Student: Which surface does this 94-residue minibinder cover on its target, an acyl-CoA thioesterase from Halobacteria?

Target: MSYETTVGVRFRDIDAMGHVNNAVYASYAEQARVDYFADVLGTDLSAVSSVLARIEIDYHRPIELDDGPVTVAVDVPSLGESSLPMTYEISDGDGNLAASVESVQVAYDREAGESVPIPEEWREAIESYHDL

Starting binder: HPDYVRKATVTYNGKVVASLEALGPFSIRLIVDSFALDKAGVEVVAPEPEQERQGDAFLQFIFKFSNGLTVYAFRTPRGVELEANDPDATIELQ

The two are predicted to dock like this:
């Protein structure tokens, strides 16, 4: 089903208004993606050549320093040949939904400048985890 | 308010590559799509503290596309704004 992980809210995450900087929510989603790859795929995301092709973030409410840790629920609704769409629900320490994120990563060969198929072992693990 | 900008979009090469929309006091919607730039990737970057305030504008995001396009997303008293480092980018405010 959904994969869940937690991310700490750090003092450096807080902007001048006392809220988590809006761009930091993308960092929470990225950390959750790293944790997902480690726990579901048994691999380090940084060792994988991919690009972020699309991100959509809906911010619902602010998070303050004392509202952490945040919970990020990660889901994979489908798989393309080269594309990995992921959804993220970011909730504060009280369980209030603060942001919804959708991203599309594309497996990519940087030297060739083109997309490549998602590794078959990844496809199998992801499809097994989410019953796709 | 007739002068309030609720939505800003950036078009590059005839394609919408970014939009920022104010949905409420704390609610915004951000969409960034780099596939319109011929498989260019995008990096979402938080502003450094010294970049955050620019006059009455508050810089919230920096989007660095792999083709060199950079888009800056602001909240201001007049709503939302986007700016780009490339004069070929078209910015619409609504």
């Amino acid at each position: 089903m959904s994969y869940e992980t937690t991310v700490g809210v750090r003092f450096r995450d807080i902007d001048a208004m006392g809220h988590v900087n809006n761009a930091v929510y993308a960092s929470y989603a990225e950390q959750a993606r790293v944790d997902y790859f480690a726990d579901v795929l048994g691999t380090d995301l940084s060792a994988v050549s991919s690009v972020l092709a699309r991100i959509e973030i809906d911010y619902h409410r602010p998070i303050e320093l004392d509202d952490g840790p945040v919970t990020v629920a990660v889901d994979v609704p489908s798989l393309g040949e080269s594309s990995l769409p992921m959804t993220y629900e970011i909730s504060d320490g009280d369980g209030n939904l603060a942001a919804s994120v959708e991203s599309v990563q594309v497996a990519y060969d940087r030297e060739a400048g083109e997309s490549v198929p998602i590794p078959e072992e990844w496809r199998e693990a992801i499809e097994s985890y989410h019953d796709l | 308010h007739p002068d309030y900008v609720r939505k800003a979009t950036v078009t590059y090469n005839g394609k919408v590559v970014a939009s920022l929309e104010a949905l409420g006091p704390f609610s915004i919607r951000l969409i960034v799509d780099s596939f319109a730039l011929d498989k260019a990737g995008v990096e979402v970057v938080a502003p450094e503290p010294e970049q955050e305030r620019q006059g009455d504008a508050f810089l919230q995001f920096i989007f660095k596309f792999s083709n060199g396009l950079t888009v800056y997303a602001f909240r201001t008293p007049r709503g939302v704004e986007l700016e780009a480092n490339d004069p070929d980018a078209t910015i619409e405010l609504q």

Tutor: It covers an exposed strand, target Ala53 to Tyr59, along with a nearby helix and loops. Binder residues 28 to 34 pair with that strand through backbone hydrogen bonds. All structures and binding effects here are computed with a model rather than measured. Each variant is compared with the parent, the best design so far.

Student: Binder Ser34, in a loop, pairs backbones with target Ala53 and also hydrogen-bonds to that backbone through its side chain. Does p.Ser34Ile disrupt association?

Tutor: Yes, predicted association weakens. Isoleucine keeps the pairing and touches target Val51, Leu52 and Ala53, but has no hydroxyl for the other bond. Binder Val42 also loses its backbone bond to target Leu52, and these losses probably outweigh the added packing.

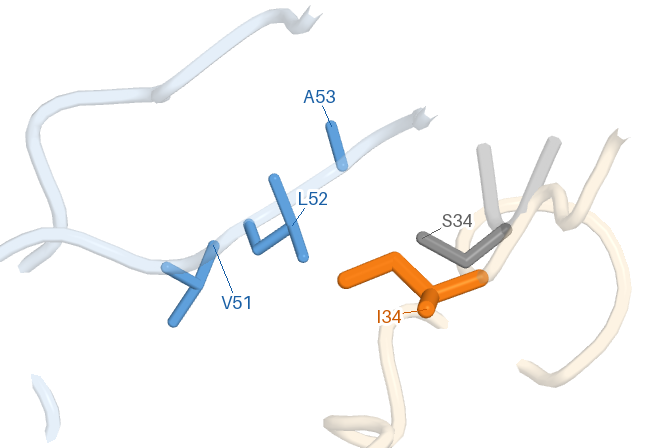
The p.Ser34Ile site, with the old side chain gray, the new one orange, and target Val51, Leu52 and Ala53 blue. Dashes in these pictures mark polar contacts in a single prediction; the description keeps to bonds found in a majority of the models.

Student: Binder Asp33, on the pairing strand, forms a salt bridge with target Arg54. Is p.Asp33Glu favourable?

Tutor: It is predicted to be neutral, so the parent stays. Glutamate keeps the bridge and rests against the arginine, suggesting that either length of acidic side chain serves.

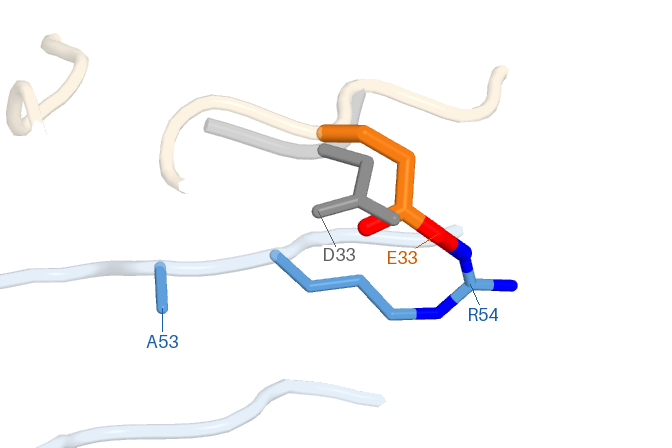
Substitution p.Asp33Glu beside target Ala53 and Arg54.

Student: On the same strand, binder Val32 pairs with and packs against target Ile55. Is p.Val32Asp better, worse or equivalent?

Tutor: A far worse binder is predicted, with no reliable placement on the target. There are no new contacts to interpret, but burying a charge against isoleucine is probably costly.

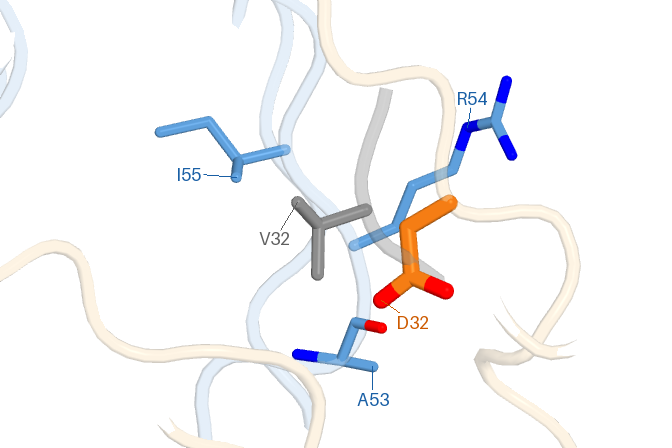
The p.Val32Asp variant laid onto the parent's pose, with target Ala53, Arg54 and Ile55.

Student: Binder Arg29, also on that strand, lies against target Asp58 in a salt bridge. Is p.Arg29Pro worse than the parent?

Tutor: Yes, predicted binding is far worse, and the pose is uncertain. Proline removes the charge and restricts the backbone, which may distort the pairing strand.

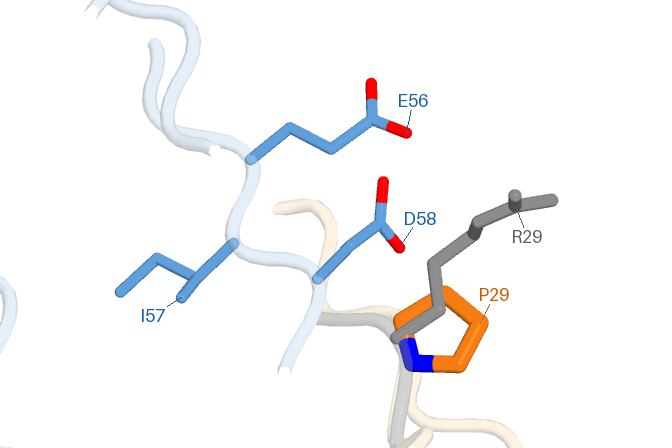
Substitution p.Arg29Pro near target Glu56, Ile57 and Asp58.

Student: Back at binder Val32, against target Ile55, does p.Val32Trp disrupt association?

Tutor: Yes, modelled association suffers. Tryptophan keeps the contacts with target Ile55, but binder Val42 loses both its bond and its packing with target Leu52. The large ring may push that neighbouring binder strand aside.

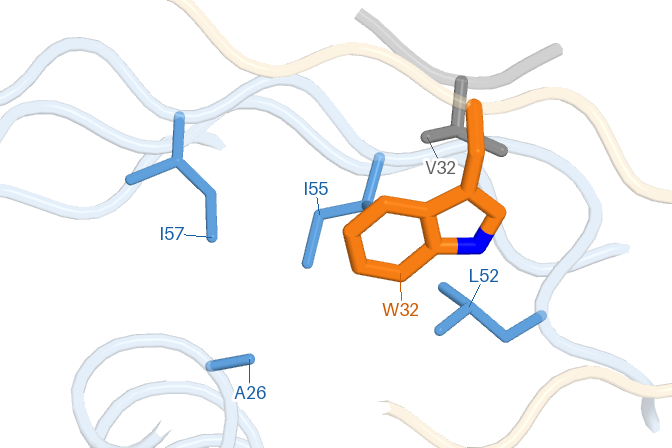
Substitution p.Val32Trp among target Ala26, Leu52, Ile55 and Ile57.

Student: Binder Phe35 reaches from a loop to target Ala53 and Val106. Is p.Phe35Pro a favourable change?

Tutor: It is computed to be neither favourable nor harmful, and is not kept. Proline only grazes target Ala53, so the aromatic packing seems dispensable, unless a stiffer loop compensates.

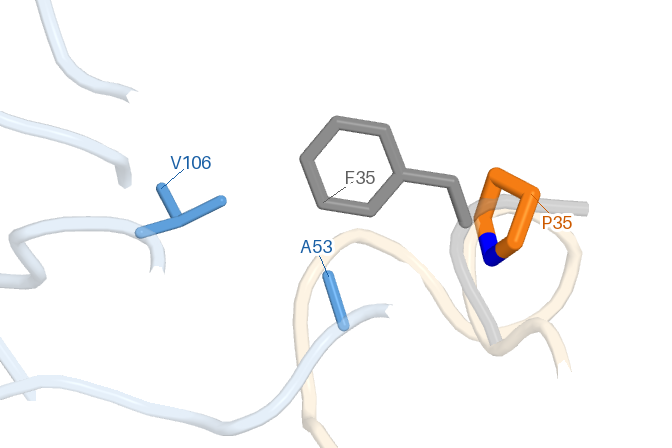
Substitution p.Phe35Pro with target Ala53 and Val106.

Student: Binder Val42, on the neighbouring strand, bonds to the backbone of target Leu52 and nestles against it. How does p.Val42Ala rate?

Tutor: As a far worse binder in the prediction, with no dependable pose. Alanine is smaller and less suited to strands, so it may undermine both the packing and the backbone bond.

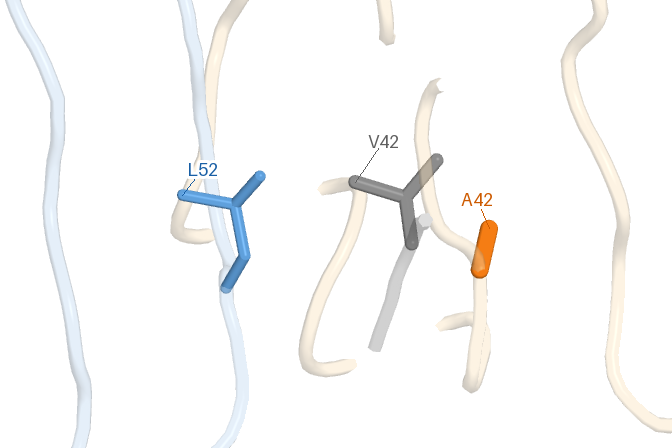
The p.Val42Ala variant laid onto the parent's pose, beside target Leu52.

Student: Is p.Ser34Tyr, replacing the serine bonded to target Ala53, worse than the parent?

Tutor: Yes, it is expected to bind worse. Tyrosine keeps the backbone pairing and contacts target Val51 and Ala53, but the side-chain bond disappears, as does binder Val42's bond to target Leu52. Its hydroxyl presumably sits too far out to replace serine's.

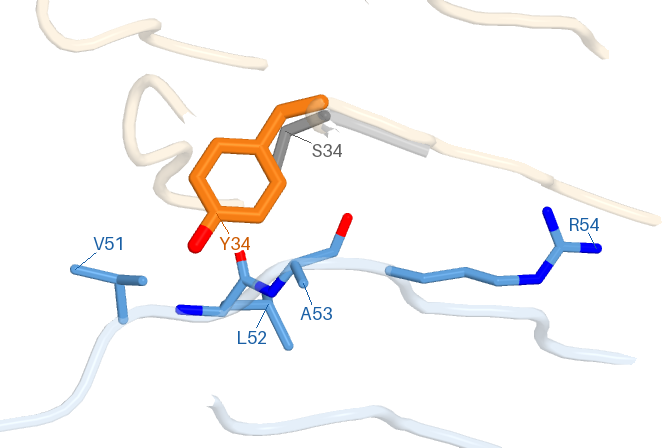
Substitution p.Ser34Tyr alongside target Val51 to Arg54.

Student: Binder Leu30, midway along the pairing strand, meets target Ile57 through backbone bonding and packing. Does p.Leu30Phe disrupt association?

Tutor: No, predicted association is essentially unaffected, and leucine stays. Phenylalanine keeps both interactions, so a larger hydrophobic group apparently fits. Elsewhere, binder Lys39 gains contact with target Tyr108, while binder Val32 loses its packing against target Ile55.

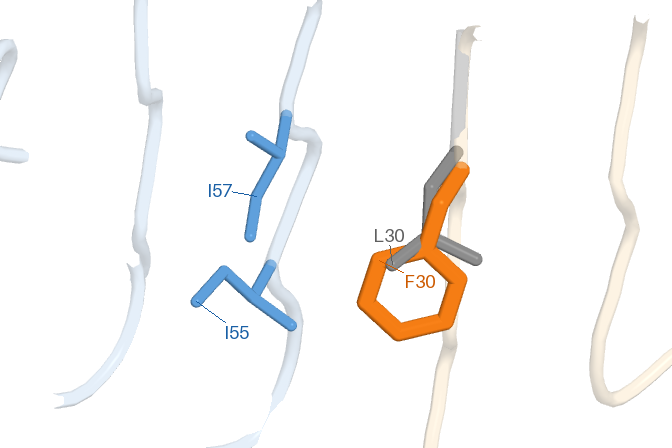
Substitution p.Leu30Phe next to target Ile55 and Ile57.

Student: Is p.Ser34Gln favourable, with another polar residue replacing the serine that bonds to target Ala53?

Tutor: No, the prediction is unfavourable. Glutamine retains only the backbone pairing, and no other contacts change. Isoleucine, tyrosine and glutamine all lose the side-chain bond, which suggests that serine's short reach to the target backbone matters.

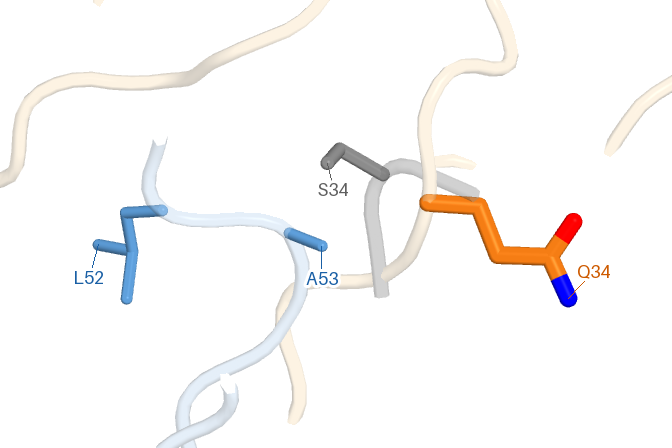
Substitution p.Ser34Gln by target Leu52 and Ala53.

Student: Binder Ile31, on the pairing strand, leans on target Glu56. Is p.Ile31Arg better, worse or equivalent?

Tutor: A better binder is predicted, and it becomes the parent. Arginine forms a salt bridge with target Glu56, and a positive charge probably suits that acidic neighbour more than a hydrocarbon does.

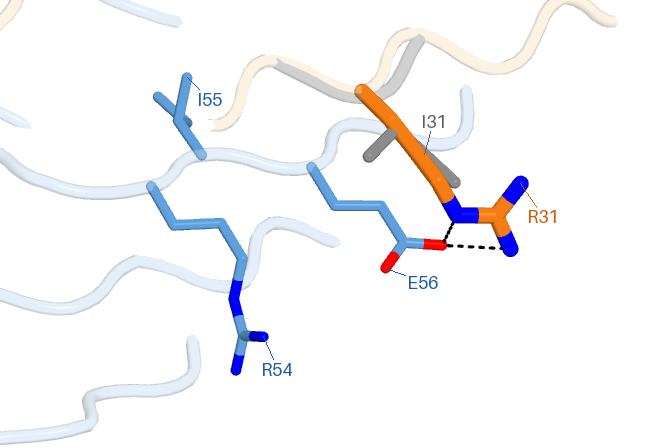
Substitution p.Ile31Arg opposite target Arg54, Ile55 and Glu56.

Student: Binder Phe61, on another strand, touches target Asn22 and Ala23 in the helix, plus Tyr59. Is p.Phe61Val worse than this parent?

Tutor: No, their predicted binding is comparable, and phenylalanine stays. Valine reaches only target Ala23, while binder Phe58 gains contact with target Ala16. The ring's wider coverage appears inessential.

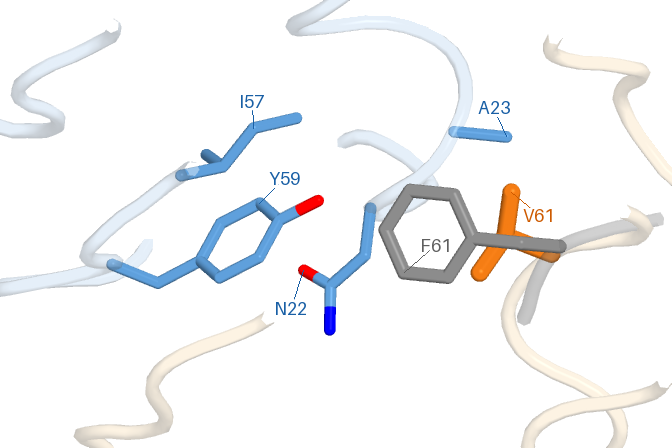
Substitution p.Phe61Val amid target Asn22, Ala23, Ile57 and Tyr59.

Student: Binder Arg29 now forms salt bridges with target Glu56 and Asp58. Does p.Arg29Met disrupt association?

Tutor: Yes, modelled association is severely disrupted. Methionine still lies against target Asp58 but cannot bridge to either acid. Since methionine, unlike proline, fits strands well, the lost charge is the likely cause.

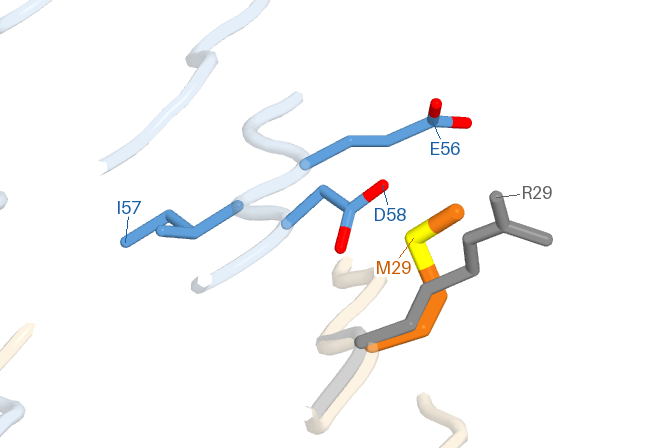
Substitution p.Arg29Met facing target Glu56, Ile57 and Asp58.

Student: Is p.Val32Phe favourable, at the valine paired with target Ile55?

Tutor: No, it is predicted to be strongly unfavourable. The ring touches target Leu52, Arg54 and Ile55, and the pairing holds, though binder Val44 and Gln60 lose packing against target Ile55 and Asn22, respectively. Crowding is plausible, but the contacts don't explain why the drop exceeds tryptophan's.

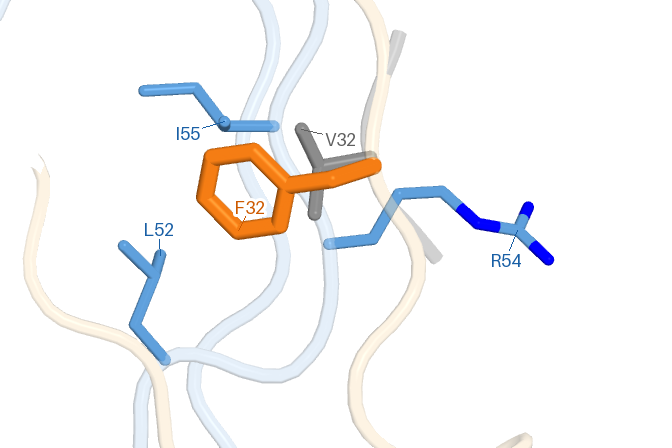
Substitution p.Val32Phe with target Leu52, Arg54 and Ile55.

Student: How does p.Leu30Val compare, shortening the leucine that rests on target Ile57?

Tutor: It is equivalent in predicted binding and is not carried forward. Valine preserves the backbone bond and the packing, so this position seems to accept hydrophobic groups of several sizes.

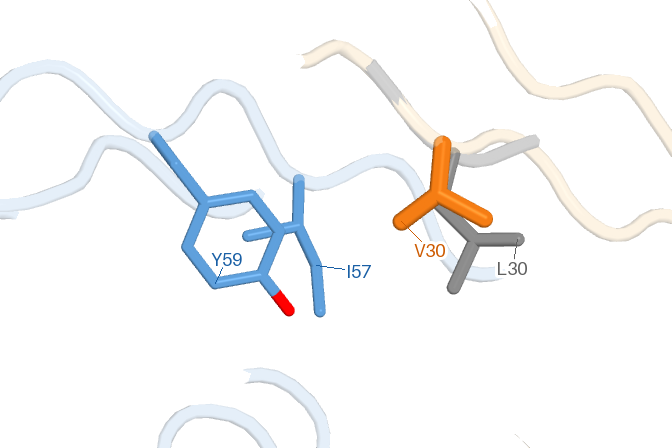
Substitution p.Leu30Val near target Ile57 and Tyr59.

Student: Is p.Val42Phe, at the valine that holds target Leu52, worse than the parent?

Tutor: No, they are computed to be comparable, so valine remains. Phenylalanine keeps both interactions and extends over target Ala53, Arg54 and Ile55. Together with alanine's result, this suggests a minimum size beyond which bulk adds little.

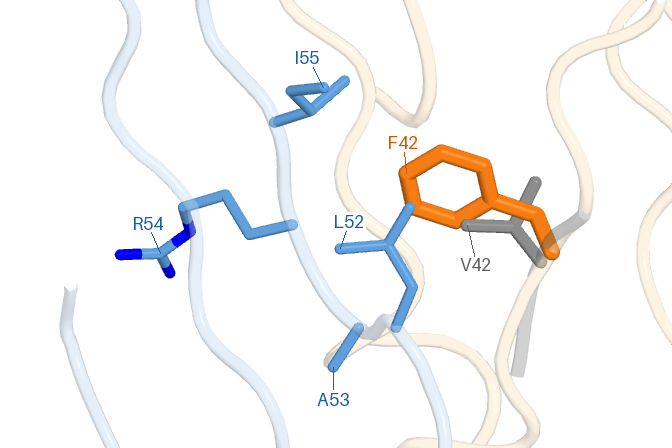
Substitution p.Val42Phe along target Leu52 to Ile55.

Student: Does p.Leu30Glu disrupt association, where leucine sits against target Ile57?

Tutor: Yes, weaker association is predicted. Glutamate keeps those contacts and hydrogen-bonds to target Tyr59, while binder Phe26 spreads onto target Tyr59, His60 and Arg61. Some packing is lost elsewhere, and stripping water from a charge at this hydrophobic site probably costs more than the new contacts return.

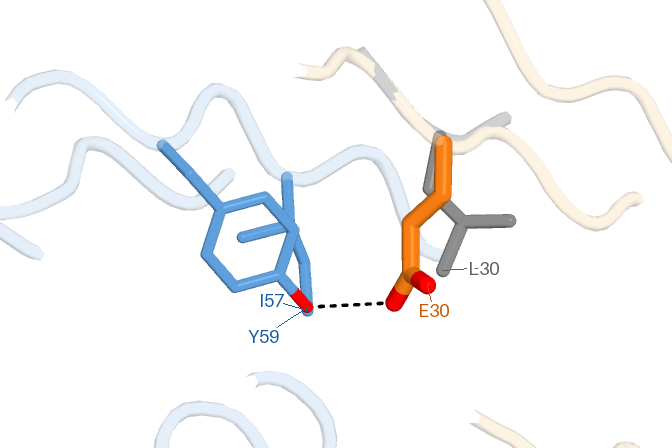
Substitution p.Leu30Glu beside target Ile57 and Tyr59.

Student: Binder Ile28 begins the pairing strand, bonding to the backbone of target Tyr59 and packing against it. Is p.Ile28Gln favourable?

Tutor: Yes, strongly favourable in the prediction, and it becomes the parent. Glutamine keeps both interactions, and binder Arg31 gains a salt bridge to target Asp58, although some packing elsewhere is lost. An amide may suit the polar surroundings near target Asn22, but the contacts don't account for so large a gain.

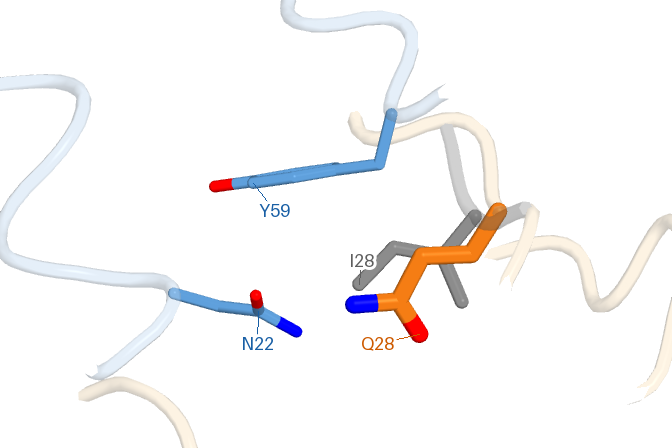
Substitution p.Ile28Gln with target Asn22 and Tyr59.

Student: Binder Ala40, in a loop, just brushes target Val51. Is p.Ala40Pro better, worse or equivalent?

Tutor: A better binder is expected, and the substitution is kept. Proline settles against target Tyr108, and binder Phe58 gains contact with target Ala16. Proline often packs well on aromatic rings, and it may also steady the loop.

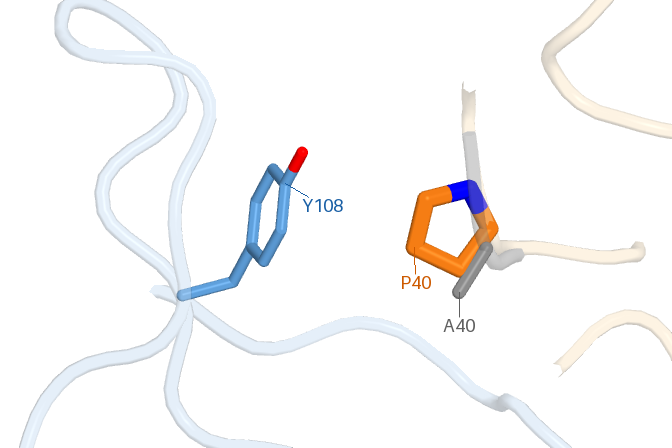
Substitution p.Ala40Pro next to target Tyr108.

Student: Which design is best overall?

Tutor: The one carrying p.Ile28Gln/p.Ile31Arg/p.Ala40Pro, which has a confidently modelled interface and is predicted to bind far better than the start.

Final binder: HPDYVRKATVTYNGKVVASLEALGPFSQRLRVDSFALDKPGVEVVAPEPEQERQGDAFLQFIFKFSNGLTVYAFRTPRGVELEANDPDATIELQ

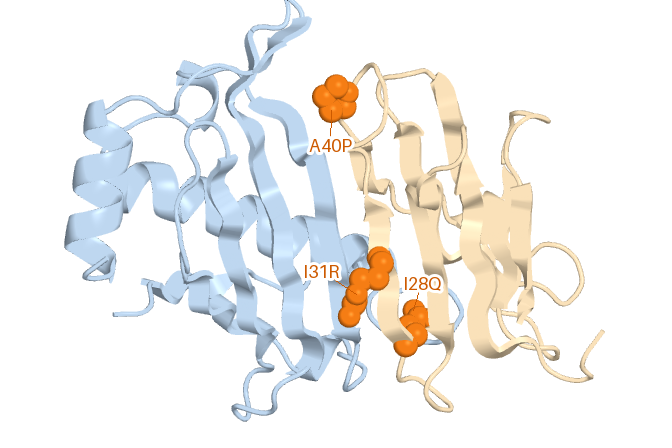
The final complex, with the target pale blue, the binder pale orange, and the side chains of binder Gln28, Arg31 and Pro40 as orange spheres.

Student: What does this target want from a binder?

Tutor: The predictions favour backbone pairing along its exposed strand, with binder positions 28, 30, 32 and 34 meeting target Tyr59, Ile57, Ile55 and Ala53, and binder position 42 meeting target Leu52. Between these, they favour complementary charges: binder Arg29 and Arg31 facing target Glu56 and Asp58, and either acid at binder position 33 facing target Arg54.

Elsewhere on the binder, they favour glutamine at 28, a hydrophobic residue at 30, compact valine at 32, serine at 34, proline at 40, and a hydrophobic residue at least as large as valine at 42. The rings at 35 and 61 each appear replaceable. The changes to avoid are acids at 30 or 32, aromatic bulk at 32, larger side chains at 34, alanine at 42, and losing the arginine at 29. Extra contacts seem to be poor compensation for a buried charge or a lost hydrogen bond.